How does an antibody grip a surface where small nonpolar residues and exposed backbone lie among long, positively charged arginines? That is the problem posed by this site on a DUF4031 domain-containing protein. Every structure and outcome here comes from a model's prediction, and none from an experiment.

Target sequence: MTVYIDPPAWPGHGRMWSHLVSDASFDELHAFAARLGVPRRAFERDHYDIPEHRYADAVRAGAVEVGSREVVRLLRAAGLRRRKGRAQRRSS

Starting antibody Fv: VH: QVQLVQSGAEVKKPGASVKVSCKAFGYTFTDYFIHWVRQAPGQGLEWVGWIYPEAGYTNYAQKFQGRVTMTRDTSISTAYMELSRLRSDDTAVYYCARASPDDYWTTGLLYWGQGTMVTVSS VL: DIQMTQSPSSVSASVGDRVTIACRASQSIDDFLNWYQQRPGKAPQLLIYAATKLQSGVPSRFSGSGSGTDFTLTINSLQPEDFATYYCQQSFSMPYTFGGGTKLEIK

A model of the two together, with the target as the first chain:
């Protein structure tokens, strides 16, 4: 189980941001974020947004650096699995 | 609304330990970091560290590493700071504080306890 | 650790005056700077966060400016309740260090 981070290239609220994601476990992701000083309430469905000034801290804590395209693929794959599971529950 | 209520004043001798409590009201205790800040008489503010009550993770300023322990009891919404091997220069008011809900990244400390005076004297 | 230097350490002023307080960081902290007011015997109160953003309920006579290493708190038209000690604090990296404080006294 691995936590990944992309470069802080995503603009918002006057800052640049990275995405912190897990390939396997939200529980692992939540524990990792808490060690960085990021509260659970900052969780955005499948990721945490990490501001540029904390990027190096995340890498030092063990997040694996990946390109933004790979993070997008990881998020899309996780979203598609959740949507597929949700639709099967509703539609049977 | 949001309130942090601290334990009462303590008088200690050098070499002793002190444990200050901070009980939270008016919000979900596990959702926010609790910071500890101290102020020696007539002096400025000094950040001691934080605890994240959900997971119990802590971060201490290097000056206090090895002497401070922060804990919590989530069942009673209470954070604790224990400082050991007290010296006379540990005499200070100790505050617990919580950040604004809207700006957790800037760590603007919006809500403060009333402070706990700890006096260390021989 | 990031050192925060405030100046002046004290200032005497009259009601109605305009006062500026400076805070310098030992390295760039972008806009991760907070300002607090502390009245005698009371806990600090947050005035400004993110260098320039006024906390809800704080009077508009308070303003913050700056980014990087040099920051200023300005109080326009001082009121009797503004005589207190003011602290800057960086929240860029732990430990979250405070400036030494500026005591604002009535002339």
């Amino acid at each position: 189980m691995t936590v990944y981070i992309d470069p802080p290239a995503w603009p918002g609220h006057g800052r640049m941001w990275s995405h912190l994601v897990s390939d396997a476990s939200f529980d692992e992701l939540h524990a990792f974020a808490a060690r960085l000083g990021v509260p659970r309430r900052a969780f955005e469905r499948d990721h945490y947004d990490i501001p540029e000034h904390r990027y190096a801290d995340a890498v030092r804590a063990g997040a694996v650096e990946v390109g933004s395209r790979e993070v997008v693929r990881l998020l899309r794959a996780a979203g598609l699995r959740r949507r597929k599971g949700r639709a099967q529950r509703r539609s049977s | 609304q949001v309130q942090l209520v601290q334990s009462g004043a303590e008088v200690k001798k050098p070499g002793a330990s002190v444990k200050v409590s901070c009980k939270a009201f008016g919000y979900t205790f596990t959702d926010y970091f609790i910071h500890w800040v101290r102020q020696a008489p007539g002096q400025g503010l000094e950040w001691v560290g934080w605890i994240y009550p959900e997971a119990g993770y802590t971060n201490y300023a290097q000056k206090f590493q090895g002497r401070v322990t922060m804990t919590r009891d989530t069942s009673i919404s209470t954070a604790y700071m224990e400082l050991s091997r007290l010296r006379s220069d540990d005499t200070a008011v100790y505050y617990c504080a919580r950040a604004s809900p809207d700006d957790y990244w800037t760590t603007g400390l919006l809500y403060w306890g009333q402070g706990t005076m700890v006096t260390v004297s021989s | 650790d990031i050192q925060m230097t405030q100046s002046p350490s004290s200032v005497s002023a009259s009601v109605g005056d305009r006062v500026t307080i400076a805070c310098r960081a030992s390295q760039s902290i972008d806009d991760f700077l907070n300002w607090y007011q502390q009245r005698p015997g009371k806990a600090p109160q947050l005035l400004i966060y993110a260098a320039t953003k006024l906390q809800s309920g704080v009077p508009s006579r308070f303003s913050g400016s700056g980014s990087g290493t040099d920051f200023t708190l300005t109080i326009n038209s001082l009121q009797p309740e503004d005589f207190a000690t003011y602290y800057c604090q960086q929240s860029f990296s732990m430990p979250y260090t405070f400036g030494g404080g500026t005591k604002l006294e009535i002339k």

Antibody residues are marked HC (heavy chain) or LC (light chain), and unmarked residues belong to the target. Numbering runs sequentially along each chain. Each mutation is made on the working design, the best so far.

Q: What does HC F33Y, in CDR-H1, do to the starting design?

A: The design ranks about the same, so the mutation is not kept. Both rings rest on G37, V38 and P39, and tyrosine adds hydrogen bonds to the backbone of A34 and V38. Meanwhile HC W105 loses touch with I50, which may offset that gain.

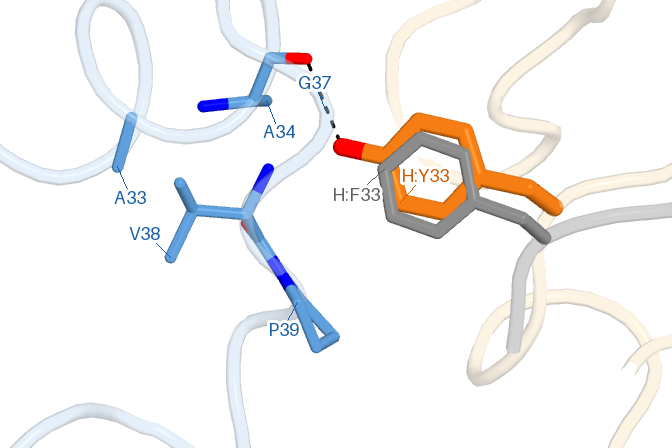
HC F33Y near A34, G37, V38 and P39, with the old side chain gray, the new one orange and target residues blue. In every panel, a dashed line is a polar contact in that particular model; the text follows the consensus of the predictions, so the two can differ.

Q: How does LC F32H, in CDR-L1, fare?

A: It scores far below the working design. Phenylalanine lies against R15 and H53, whereas the histidine design cannot be placed reliably. A more polar ring may suit this spot poorly, but there are no new contacts to check that against.

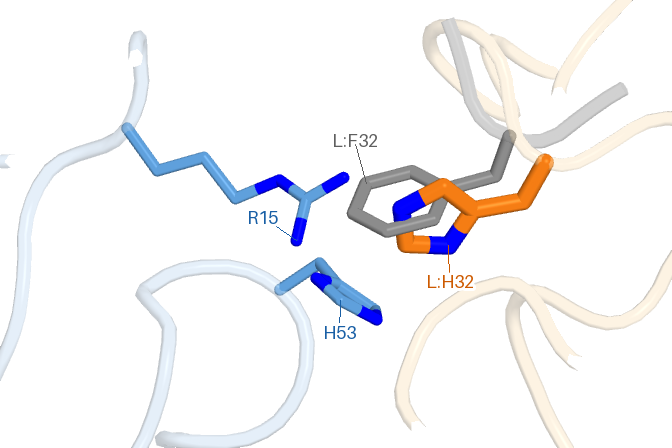
LC F32H with target R15 and H53.

Q: What about LC F32L at the same position?

A: It is predicted to bind better and becomes the working design. Leucine keeps the H53 contact and gives up R15. HC W105 trades V38, I50 and R54 for H13 and R15, and the backbone of LC S91 gains a hydrogen bond to R54. A smaller side chain that stays nonpolar may let its neighbours settle more favorably.

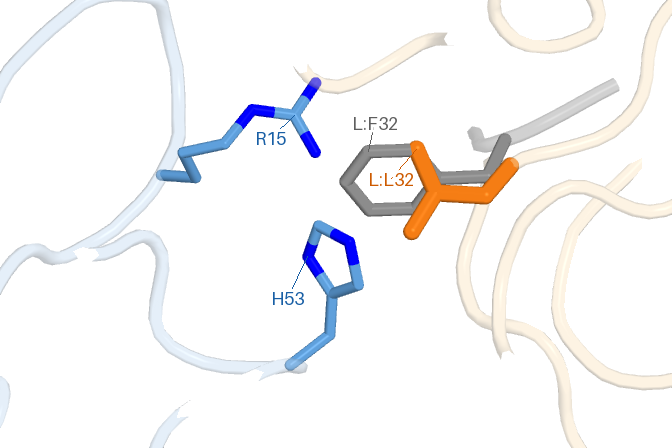
LC F32L with target R15 and H53.

Q: What happens when HC F33E puts an acid in CDR-H1?

A: The design ranks worse. Glutamate forms a salt bridge with R41 but abandons G37, V38 and P39, and HC Y52 loses its hold on A34, P39 and the R40 backbone. New contacts from HC Y104 to W17 and LC M94 to G37 apparently cannot replace the ring's packing.

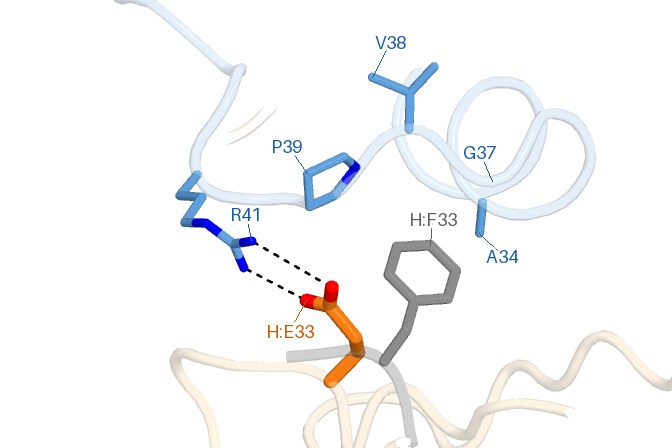
HC F33E among target G37, V38, P39 and R41.

Q: How does LC M94Y, in CDR-L3, compare?

A: It is expected to be a stronger binder and is carried forward with LC F32L. Methionine only grazes L36 and G37, while tyrosine lies against R54. Aromatic rings offer arginine a broad, electron-rich face, which may account for the gain.

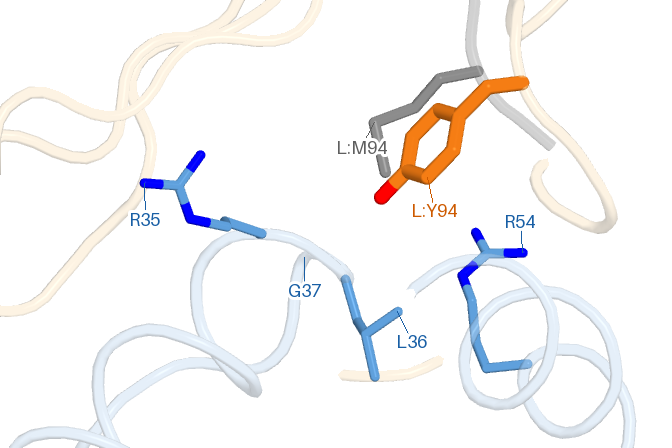
LC M94Y near target L36, G37 and R54.

Q: What follows from LC Y96E in the same loop?

A: The design scores below the working design. Tyrosine hydrogen-bonds to R54, but glutamate finds no lasting partner on the target, although LC Y94 picks up a hydrogen bond to that arginine. Opposite charges still need suitable geometry to pair, and the shorter side chain may not reach.

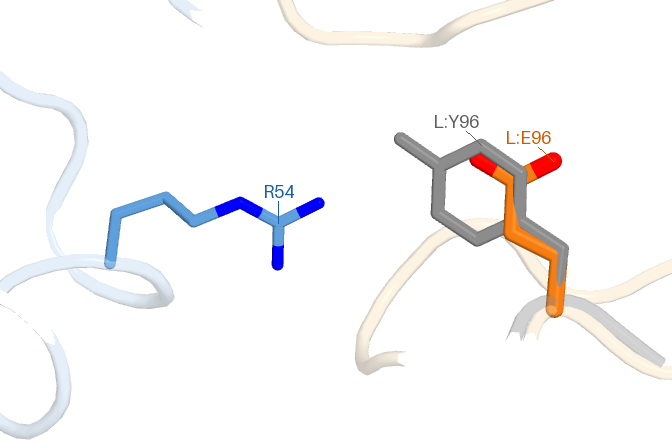
LC Y96E beside target R54.

Q: Where does HC W105R, in CDR-H3, rank?

A: It ranks far worse. Tryptophan spreads across H13, R15, W17 and P51. Arginine retains H13 and W17, even hydrogen-bonding to H13, but loses the others, and HC E54 stops packing against R40. The likely costs are a missing broad ring and a positive charge brought near R15.

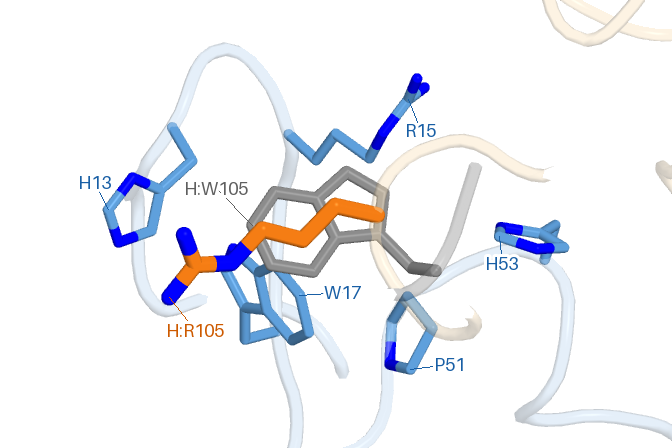
HC W105R among target H13, R15, W17 and P51.

Q: What is the effect of HC F33S in CDR-H1?

A: This design is predicted to bind far worse. Phenylalanine covers G37, V38 and P39, and with serine no dependable arrangement of the complex emerges. Together with the glutamate result, this suggests that the stretch needs a ring over it.

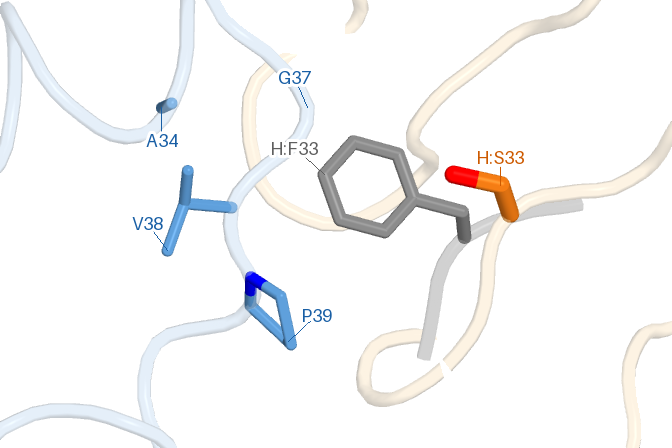
HC F33S with target G37, V38 and P39.

Q: How does the design respond to HC E54G in CDR-H2?

A: It scores far below the working design. Glutamate lies along R40 and forms a salt bridge with it, while glycine makes no persistent contact. HC W50 also loses R35, and LC Y94 loses R54. These wider losses suggest that glycine's flexibility may matter alongside the missing charge.

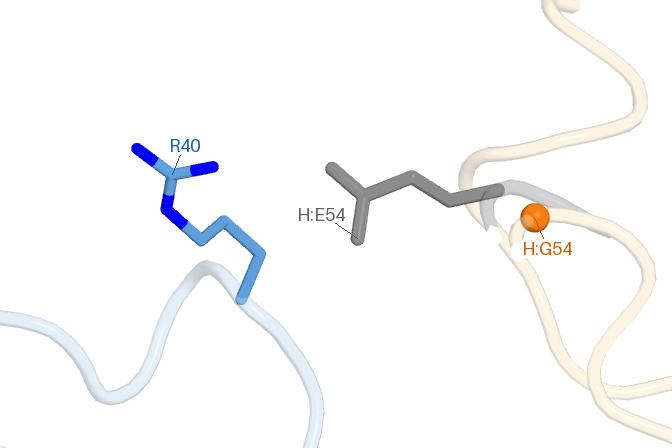
HC E54G beside target R40.

Q: What does HC Y104F do in CDR-H3?

A: A weaker binder is expected. Tyrosine touches V38, P39 and A42 and hydrogen-bonds to the D49 backbone. Phenylalanine lacks that bond and sits against P39, R41 and A42. HC W105 shifts from H13 and R15 to V38 and I50, and HC E54 loses its R40 packing. The hydroxyl may help position the whole loop.

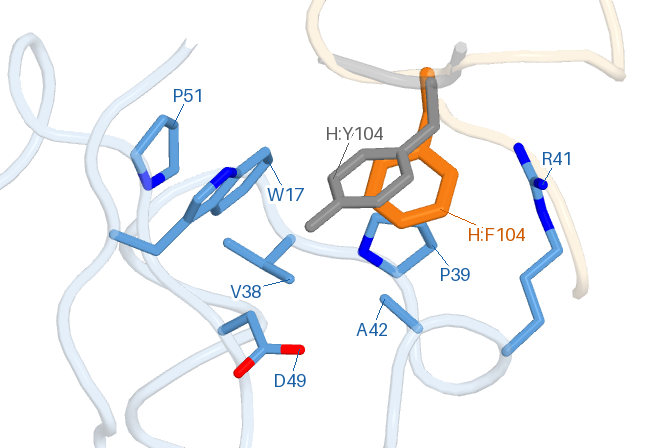
HC Y104F near target V38, P39, R41, A42 and D49.

Q: And HC Y104E?

A: It ranks far worse than the working design. Of tyrosine's contacts, glutamate keeps only P39. HC W105 exchanges H13 for V38, and R40 loses both its backbone bond to HC Y52 and its packing with HC E54. Since phenylalanine costs less, the ring probably contributes in its own right.

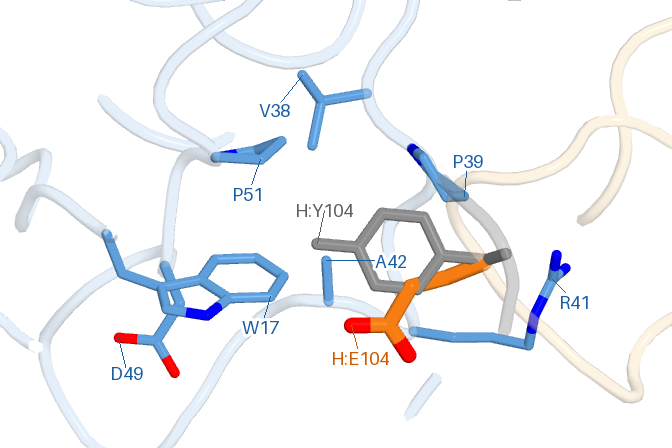
HC Y104E near target V38, P39, A42 and D49.

Q: How does HC S100Y, also in CDR-H3, turn out?

A: It is predicted to bind worse. Serine just brushes R41, and the larger tyrosine gains no stable contact. The LC S91 bond to R54 and HC E54 packing against R40 disappear, though so does a close approach of like charges, LC D30 and target E52. The added bulk may disturb the fit indirectly.

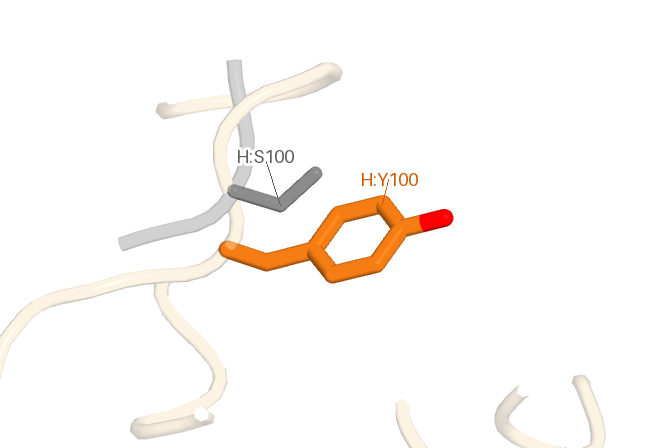
HC S100Y, with no target residue near enough to draw.

Q: What comes of HC Y57R in CDR-H2?

A: The design is expected to be a much weaker binder. Tyrosine rests on the helical alanines A31 and A34, while the arginine design's placement is too uncertain to interpret. Plausibly, a flexible cation is a poor cover for a nonpolar patch beside R35.

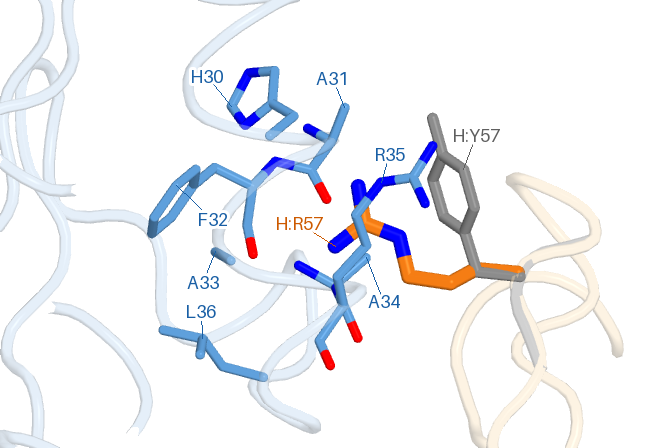
HC Y57R laid onto the earlier design's pose, near target A31, A34 and R35.

Q: What if LC D31R reverses a charge in CDR-L1?

A: It scores far below the working design. Aspartate's salt bridge with R15 vanishes, and arginine finds no steady partner, probably because R15 repels it. Also lost are the packing of HC W105 against R15, that of HC E54 against R40, and the LC S91 bond to R54.

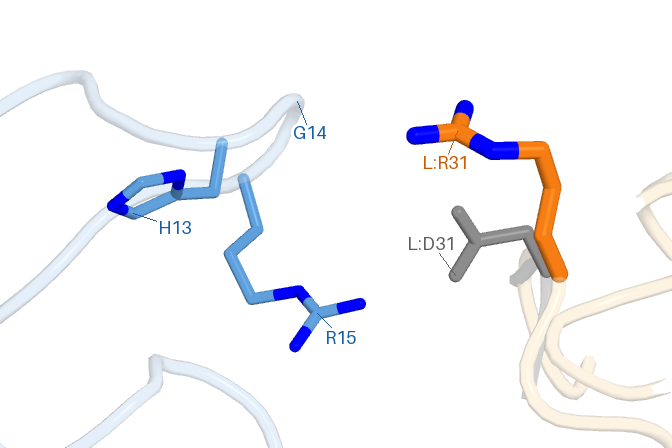
LC D31R beside target H13, G14 and R15.

Q: What does HC F33Y do with LC F32L and LC M94Y in place?

A: It ranks better and becomes the working design. Tyrosine again hydrogen-bonds to the A34 and V38 backbone, and the ring's packing moves from G37, V38 and P39 to A34 and G37. HC Y57 gains a hydrogen bond to R35, and HC Y104 reaches R41. These gains seem to outweigh the loss of R40's bond to HC Y52 and of its packing and salt bridge with HC E54. The same mutation was neutral earlier, so its value depends on the surrounding sequence.

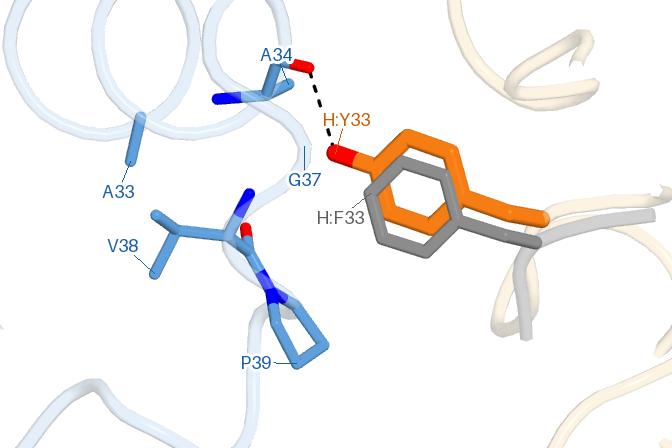
HC F33Y near target A34, G37, V38 and P39.

The best design overall combines HC F33Y, LC F32L and LC M94Y. It ranks far better than the start, and its interface is predicted with confidence.

Final sequence: VH: QVQLVQSGAEVKKPGASVKVSCKAFGYTFTDYYIHWVRQAPGQGLEWVGWIYPEAGYTNYAQKFQGRVTMTRDTSISTAYMELSRLRSDDTAVYYCARASPDDYWTTGLLYWGQGTMVTVSS VL: DIQMTQSPSSVSASVGDRVTIACRASQSIDDLLNWYQQRPGKAPQLLIYAATKLQSGVPSRFSGSGSGTDFTLTINSLQPEDFATYYCQQSFSYPYTFGGGTKLEIK

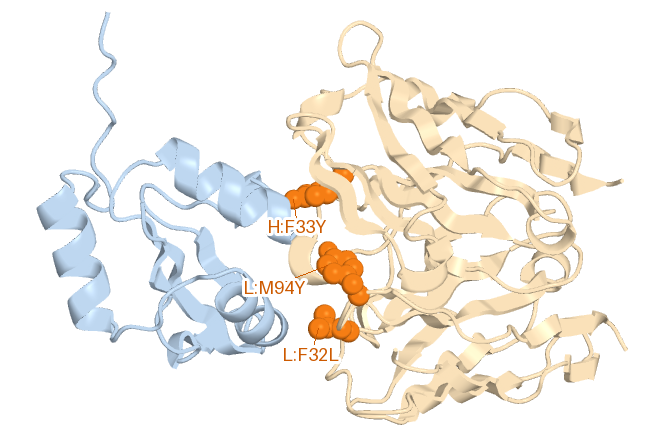
The whole final complex, with the target pale blue, the antibody pale orange and the side chains of HC F33Y, LC F32L and LC M94Y as orange spheres.

Against this target, the predictions favor an interface carried by heavy-chain aromatics: HC Y33 over A34 and G37 with its hydroxyl bonded to backbone, HC Y57 on the helical alanines, HC Y104 against P39 and A42, and HC W105 across H13, R15 and W17. Around them, they favor leucine at LC 32 beside H53, an acid at LC 31 for R15, tyrosines at LC 94 and LC 96, and glutamate over glycine at HC 54, even though its salt bridge does not survive.

They disfavor arginine in place of the contacting rings or LC D31, histidine at LC 32, serine at HC 33, a bulky ring at HC 100 and removal of the HC Y104 hydroxyl. Despite the site's many arginines, they also disfavor every tested exchange of an aromatic ring for glutamate.